Biochemist: The target is the META domain-containing protein from Aliiroseovarius sp.: MKYSNNIVAVFFLPLALAACTPDESLTAFVPPGSTWTLIEMNGEPVRFDTTLTFPEPGRIEGQAVCNRYSAAQTAPYPWFDAEDFVATKMACDGLADEQAYFDTLASIAFSEVSGPSLALSGESGEELIFALQ

The starting nanobody, numbered sequentially along its chain, is: QVQLQESGGGLVQAGGSLRLSCAASGSTIGDYDMGWYRQAPGKEREFVATISIGGSTDYADSVKGRFTISRDNAKNTVYLQMNSLKPEDTAVYYCAVEKTNPKLNYVFPLYWGQGTQVTVSS

This is the structural model for those sequences.
Amino acid sequence: MKYSNNIVAVFFLPLALAACTPDESLTAFVPPGSTWTLIEMNGEPVRFDTTLTFPEPGRIEGQAVCNRYSAAQTAPYPWFDAEDFVATKMACDGLADEQAYFDTLASIAFSEVSGPSLALSGESGEELIFALQ
Amino acid sequence: QVQLQESGGGLVQAGGSLRLSCAASGSTIGDYDMGWYRQAPGKEREFVATISIGGSTDYADSVKGRFTISRDNAKNTVYLQMNSLKPEDTAVYYCAVEKTNPKLNYVFPLYWGQGTQVTVSS
Repeated sequence: MKYSNNIVAVFFLPLALAACTPDESLTAFVPPGSTWTLIEMNGEPVRFDTTLTFPEPGRIEGQAVCNRYSAAQTAPYPWFDAEDFVATKMACDGLADEQAYFDTLASIAFSEVSGPSLALSGESGEELIFALQ
Repeated sequence: QVQLQESGGGLVQAGGSLRLSCAASGSTIGDYDMGWYRQAPGKEREFVATISIGGSTDYADSVKGRFTISRDNAKNTVYLQMNSLKPEDTAVYYCAVEKTNPKLNYVFPLYWGQGTQVTVSS
């Protein structure tokens, strides 16, 4: 004669633990709320205004010559990969410089933060140098 | 080298319609994304509409639902149908050949036409 009182346990608790992921993106390696000004592109000093900011984990934003832009940047430091790019669509004087900046940004694969200096570089020698504002 | 010539601009009353044409020569537009931009007095030139090689379209929020971009590659021509025109649509309208950055999927103008004036009276 056997009698069994097996109770089915339901596992609904672990959902909260999956929401806490450490930020490994470049955002975690720059001062919170910092703004970075472009000073050099592909070995040449720039004469136009362009910024880069890190508003939250996995995101970049900025003001280029004519347009505001944003992208996803979830690659872990020291890697860099701008994805899901969006920008406003204004044409102003200096649009060619903005286009060169966006083309260079699209080629970036590496990042290096060193104090007030941020270097972004690509595998073919593309380079963006920013200074902390 | 591609050359672009806009036509179809003019004076129209608010609520009216105009159809702009952009005739291309020197190259086939079938190989390019194409766009319309406009410049009001004292303002920067702003995006209005784009149409990709494959026919996908995008519009500025201010013209969505009122303006339609289209292309006829056989005639080497791009069109902008403008309905329900408002005084704030008054501008010089420019056709442009566009370049896409494939990594960023971002579209920007490379070459401009001469422009055509659109004036919407109240």

Structural biologist: All the structures and outcomes we discuss are computed rather than measured, so real binding may differ.

Biochemist: The first trial changes the nanobody's CDR3: asparagine 101 to lysine, leucine 104 to tryptophan and tyrosine 106 to arginine. What happens?

Structural biologist: It is predicted to bind far more weakly. In the starting design, Asn101 hydrogen-bonds to the target's Asp103, while Leu104 and Tyr106 share a hydrophobic patch around the target's Phe85 and Phe102. Extra bulk and charge may suit that patch poorly, but the variant cannot be placed reliably and no single substitution can be blamed.

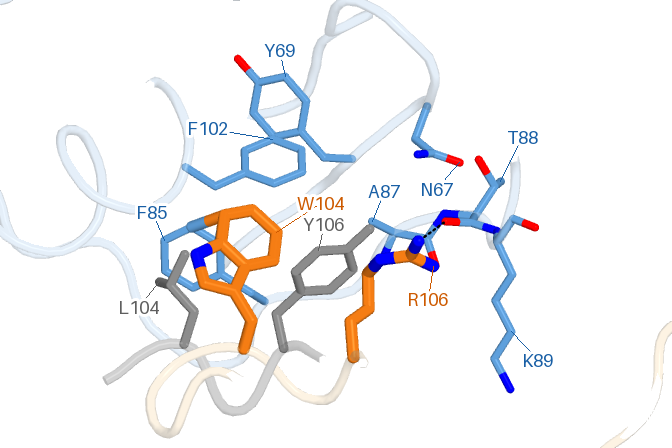
Leucine 104 to tryptophan and tyrosine 106 to arginine, with old side chains gray, new ones orange, and target residues including Phe85, Ala87 and Phe102 blue. Only one of the repeated predictions is pictured each time, with dashes for its possible hydrogen bonds; some don't hold up in repeat predictions, and the text doesn't count them.

Biochemist: What about asparagine 101 to phenylalanine, tyrosine 106 to leucine and phenylalanine 108 to valine?

Structural biologist: A large predicted loss, with no dependable binding position. Position 101 gives up its hydrogen-bonding amide, and smaller side chains replace the rings that meet the target's Phe85, Ala87 and Phe102 from position 106 and its Gln99 from position 108. Their effects cannot be separated.

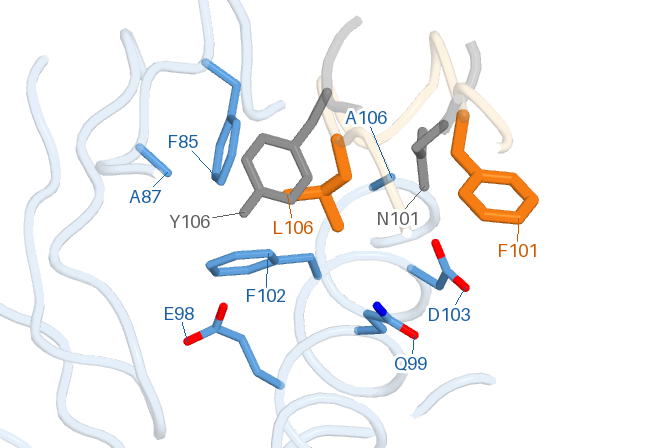
Tyrosine 106 to leucine and asparagine 101 to phenylalanine, overlaid on the earlier pose near the target's Phe85, Phe102 and Asp103.

Biochemist: And asparagine 101 to aspartate alone?

Structural biologist: Predicted binding is much weaker, and the docking becomes uncertain. Aspartate has nearly the same shape but cannot donate a hydrogen bond, and its negative charge probably repels the target's Asp103.

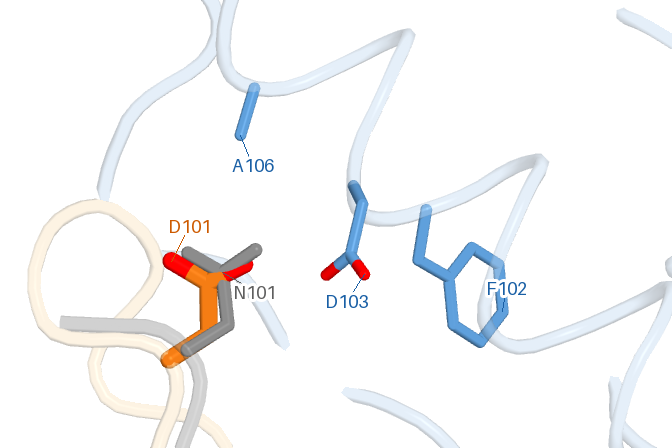
Asparagine 101 to aspartate, with the target's Phe102, Asp103 and Ala106.

Biochemist: In CDR2, how does aspartate 58 to asparagine fare?

Structural biologist: It is predicted to bind more weakly. Asp58 forms a salt bridge with the target's Lys89, which a neutral amide cannot do. With no trustworthy pose for the variant, though, this does not establish that the bridge is required.

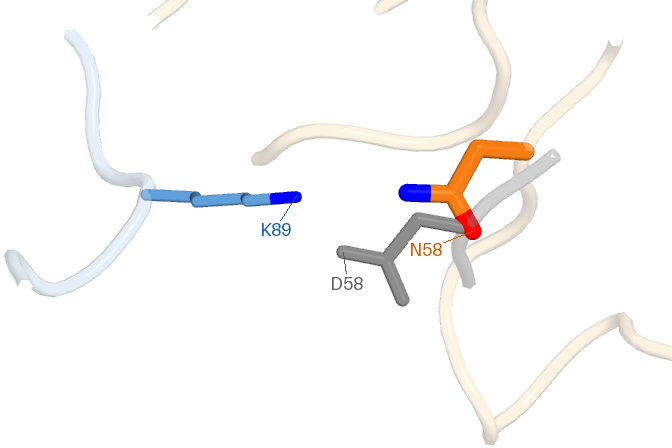
Aspartate 58 to asparagine, with the target's Lys89.

Biochemist: Back in CDR3, what does leucine 104 to phenylalanine do?

Structural biologist: It gives a predicted gain. The ring keeps leucine's contacts with the target's Phe85, Phe102 and Ala106 and also reaches its Ala82 and Leu105, plausibly covering the hydrophobic patch more fully. The nanobody's Glu44 loses contact with the target's Cys92, but this variant becomes the working design.

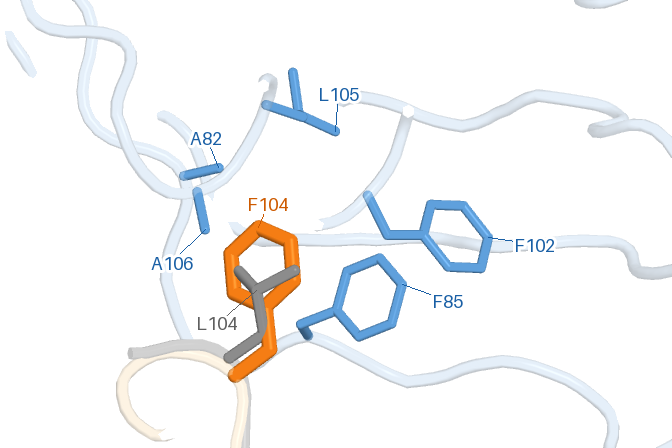
Leucine 104 to phenylalanine, among the target's Ala82, Phe85, Phe102, Leu105 and Ala106.

Biochemist: Next door, what about lysine 103 to isoleucine?

Structural biologist: That is a predicted loss. The nanobody's Lys103 makes a salt bridge with the target's Asp81, hydrogen-bonds to the backbone of Ala82 and rests against Ala106. Isoleucine keeps only the last contact, and the nanobody's Phe104 also parts from the target's Phe102. Lysine's charged tip seems to matter.

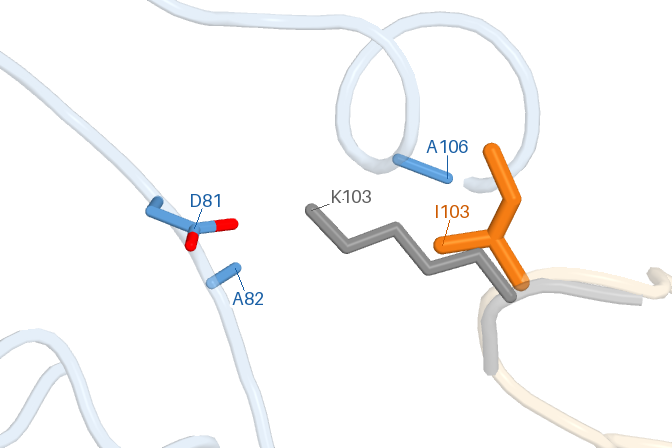
Lysine 103 to isoleucine, with the target's Asp81, Ala82 and Ala106.

Biochemist: And leucine 110 to asparagine, further along CDR3?

Structural biologist: Predicted binding is essentially unchanged. Leu110 only grazes the target's Gln99, and asparagine makes no lasting contact, so little seems to be at stake. The nanobody's Glu44 regains the target's Cys92, but the working design keeps Leu110.

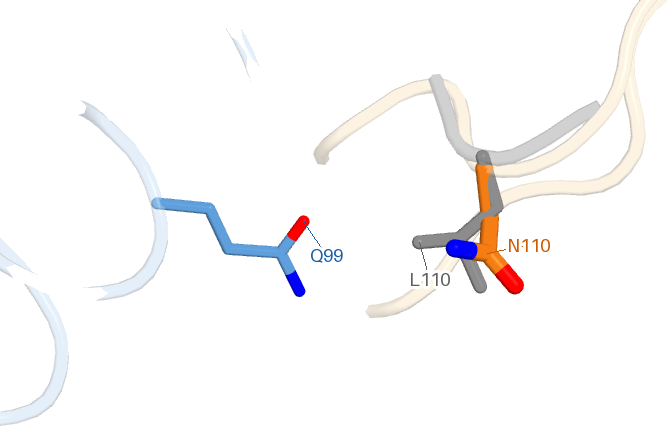
Leucine 110 to asparagine, with the target's Gln99.

Biochemist: The next trial combines aspartate 58 to serine, asparagine 101 to glutamine and phenylalanine 104 back to leucine. How does it compare?

Structural biologist: It is predicted to bind more tightly, and becomes the working design. Ser58 gives up the salt bridge to the target's Lys89, Gln101 lies against its Asp103 without the former hydrogen bond, and Leu104 no longer reaches its Ala82 or Leu105. The contacts do not explain the gain. Since position 104 is back where it began, Ser58 and Gln101 together improve on the start, though neither can be credited alone. The bridge to Lys89 appears dispensable here.

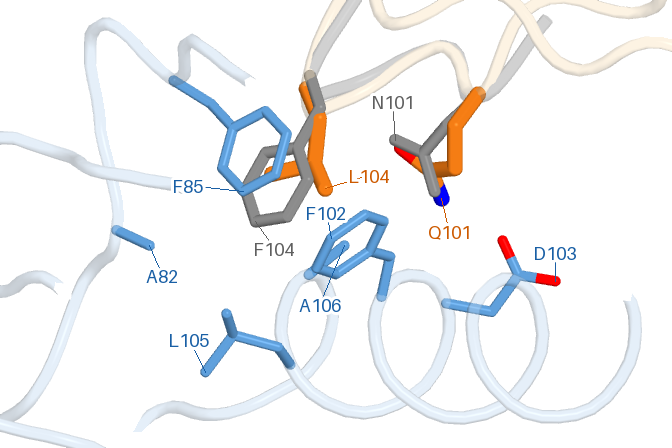
Phenylalanine 104 to leucine and asparagine 101 to glutamine, with the target's Phe85, Phe102, Asp103 and Ala106.

Biochemist: From there, what about lysine 103 to tryptophan, leucine 104 to arginine and leucine 110 to phenylalanine?

Structural biologist: The predicted loss is large, and no credible complex emerges. Tryptophan cannot form the salt bridge to the target's Asp81, and arginine brings charge to a position facing its Phe85 and Phe102. Either could be costly, and Phe110's part is unknown.

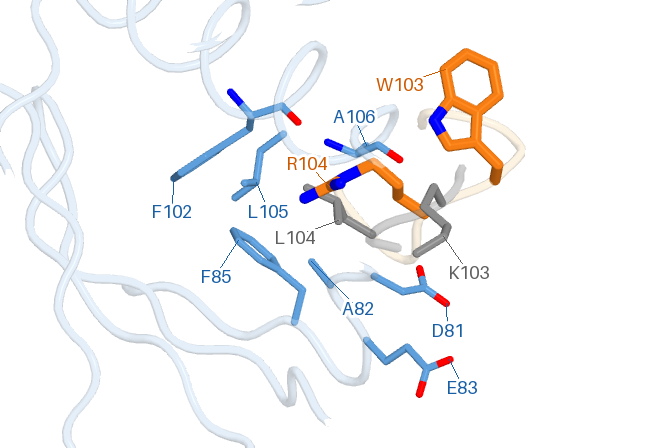
Lysine 103 to tryptophan and leucine 104 to arginine, overlaid on the earlier pose near the target's Asp81, Phe85 and Phe102.

Biochemist: What does tyrosine 106 to lysine do by itself?

Structural biologist: It is predicted to bind far more weakly. In the working design, Tyr106 nestles against the target's Phe85, Ala87 and Phe102 and hydrogen-bonds to the backbone of Thr88. The variant's pose is unresolved, but a flexible, charged chain is probably a poor replacement for a broad ring with a polar tip.

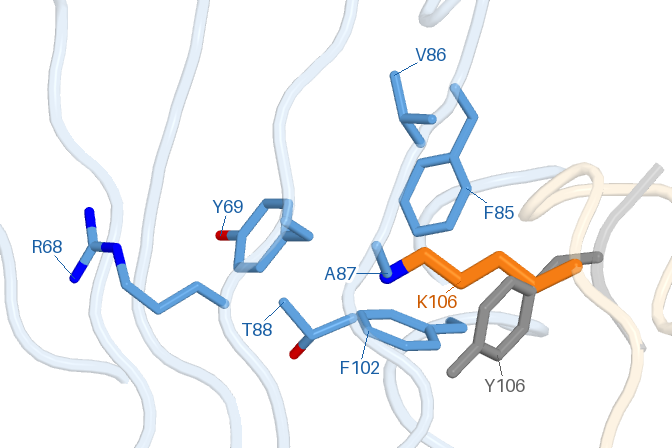
Tyrosine 106 to lysine, overlaid on the earlier pose near the target's Phe85, Ala87, Thr88 and Phe102.

Biochemist: Now take isoleucine 53 to arginine in CDR2, with serine 58 back to aspartate and glutamine 101 back to asparagine.

Structural biologist: A large predicted loss. Yet the salt bridge to the target's Lys89 and the hydrogen bond to its Asp103 both return, as does the contact between the nanobody's Glu44 and the target's Cys92. Neither residue at position 53 steadily touches the target. The contacts leave this unexplained, and the arginine's effect cannot be separated from the reversions.

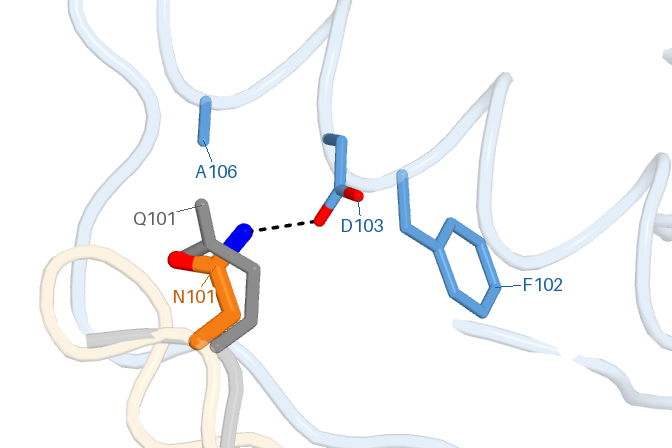
Glutamine 101 to asparagine, with the target's Phe102, Asp103 and Ala106.

Biochemist: How about glutamine 101 to asparagine, lysine 103 to tyrosine and leucine 110 to threonine?

Structural biologist: Binding is predicted to be much weaker, with no convincing placement. Tyrosine cannot supply lysine's charge to the target's Asp81, which fits the isoleucine result. But the positions facing its Asp103 and Gln99 also change, so the cause stays uncertain.

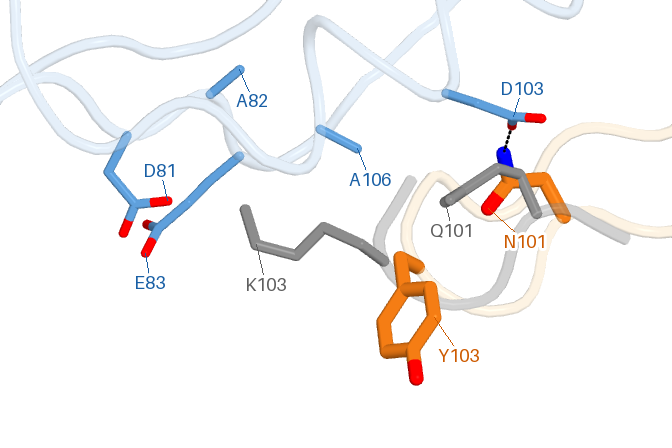
Lysine 103 to tyrosine and glutamine 101 to asparagine, with the target's Asp81, Ala82 and Asp103.

Biochemist: And glutamine 101 to alanine, lysine 103 to glycine and proline 109 to valine?

Structural biologist: Again a large predicted loss, leaving the arrangement in doubt. The side chains that reach the target's Asp103 and Asp81 are cut back, and the proline that sits against its Leu95 is gone. Adding glycine and removing proline could also loosen CDR3.

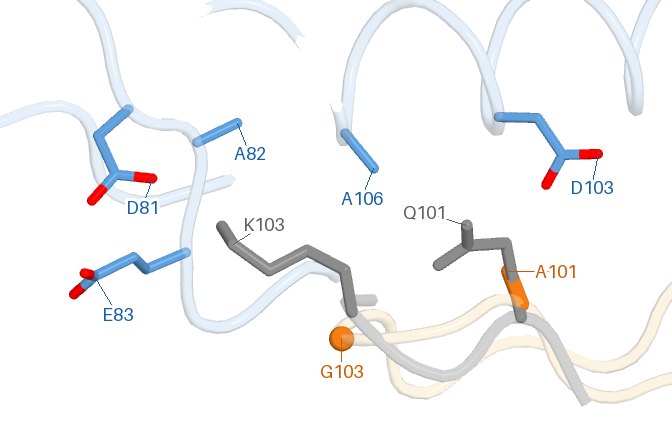
Lysine 103 to glycine and glutamine 101 to alanine, with the target's Asp81, Ala82 and Asp103.

Biochemist: What comes of leucine 104 to tyrosine, phenylalanine 108 to leucine and leucine 110 to threonine?

Structural biologist: This variant is predicted to bind far more weakly. Tyr104 keeps the target's Phe85 and Ala106 and reaches its Ala82, and both Tyr104 and Lys103 gain hydrogen bonds to the Ala106 backbone. Thr110 still just brushes the target's Gln99. However, positions 104 and 108 both lose the target's Phe102, and Gln101 leaves its Asp103. The loop may sit less well, but no substitution is isolated.

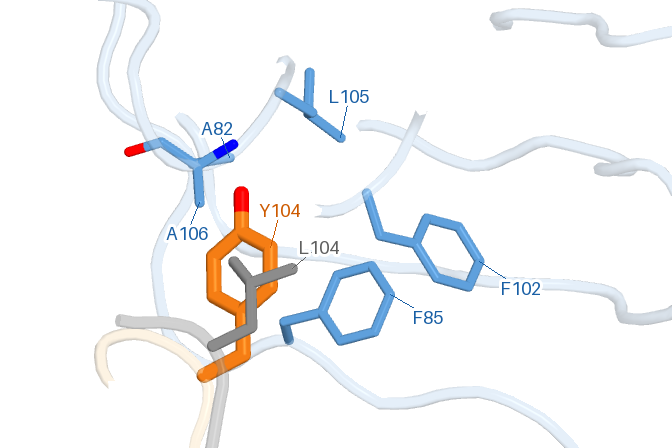
Leucine 104 to tyrosine, among the target's Ala82, Phe85, Phe102, Leu105 and Ala106.

Biochemist: What about phenylalanine 108 to glutamine alone?

Structural biologist: A predicted gain, and it is carried forward. Phe108 touches the target's Gln99 and Phe102, whereas glutamine touches only Gln99, so reaching Phe102 from here is not essential. Meanwhile, the nanobody's Pro109 gains a backbone hydrogen bond to Gln99, and its framework residues Glu44 and Arg45 settle against the target's Cys92 and Ala91. A flexible, polar side chain may suit Gln99 and let the surrounding interface close up.

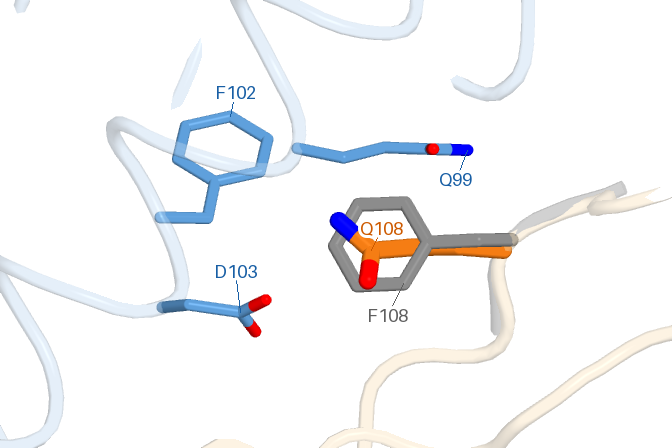
Phenylalanine 108 to glutamine, with the target's Gln99, Phe102 and Asp103.

Biochemist: And lysine 103 to histidine?

Structural biologist: Predicted binding falls sharply, and the pose is no longer reliable. Histidine is shorter and mostly uncharged at neutral pH, so it probably cannot reproduce lysine's links to the target's Asp81 and Ala82 backbone.

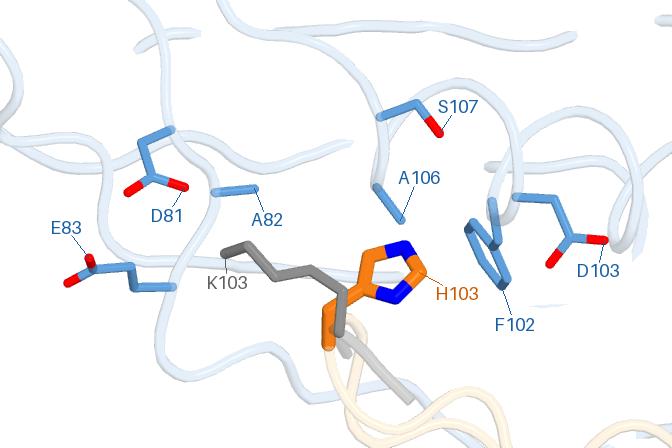
Lysine 103 to histidine, overlaid on the earlier pose near the target's Asp81, Ala82 and Ala106.

Biochemist: Which design is best overall?

Structural biologist: The one carrying aspartate 58 to serine, asparagine 101 to glutamine and phenylalanine 108 to glutamine. It is predicted to bind far more tightly than the start, with a confidently modelled interface.

Its sequence is: QVQLQESGGGLVQAGGSLRLSCAASGSTIGDYDMGWYRQAPGKEREFVATISIGGSTSYADSVKGRFTISRDNAKNTVYLQMNSLKPEDTAVYYCAVEKTQPKLNYVQPLYWGQGTQVTVSS

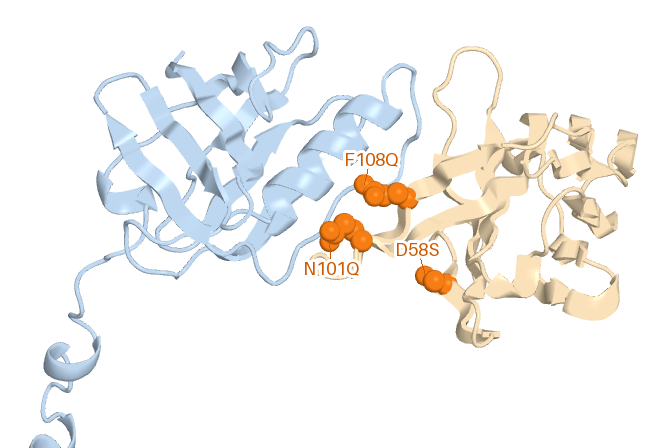
The final complex, with the target pale blue, the nanobody pale orange and the side chains that differ from the start as orange spheres.

Biochemist: So what does this target want from a binder?

Structural biologist: The predictions favor a CDR3 that covers the hydrophobic patch between the target's loop residue Phe85 and helical Phe102. That means leucine or phenylalanine at nanobody position 104 and tyrosine at 106, whose polar tip can reach the target's Thr88 backbone. Beside them, lysine at 103 pairs with the target's Asp81, and Pro109 meets its Leu95 and Gln99.

The framework supplies the rest. The nanobody's residues 44 to 47 run along the target's Lys89 to Cys92, with backbone hydrogen bonds from Arg45 and Phe47, and Trp112 rests on the target's Ala91. These positions are never varied, so their side-chain preferences remain open.

At the edges, the predictions favor neutral, polar residues: glutamine at 108, and glutamine at 101 together with serine at 58. They argue against a negative charge at 101, against replacing Lys103, and against putting positive charge into the hydrophobic patch, most clearly at 106.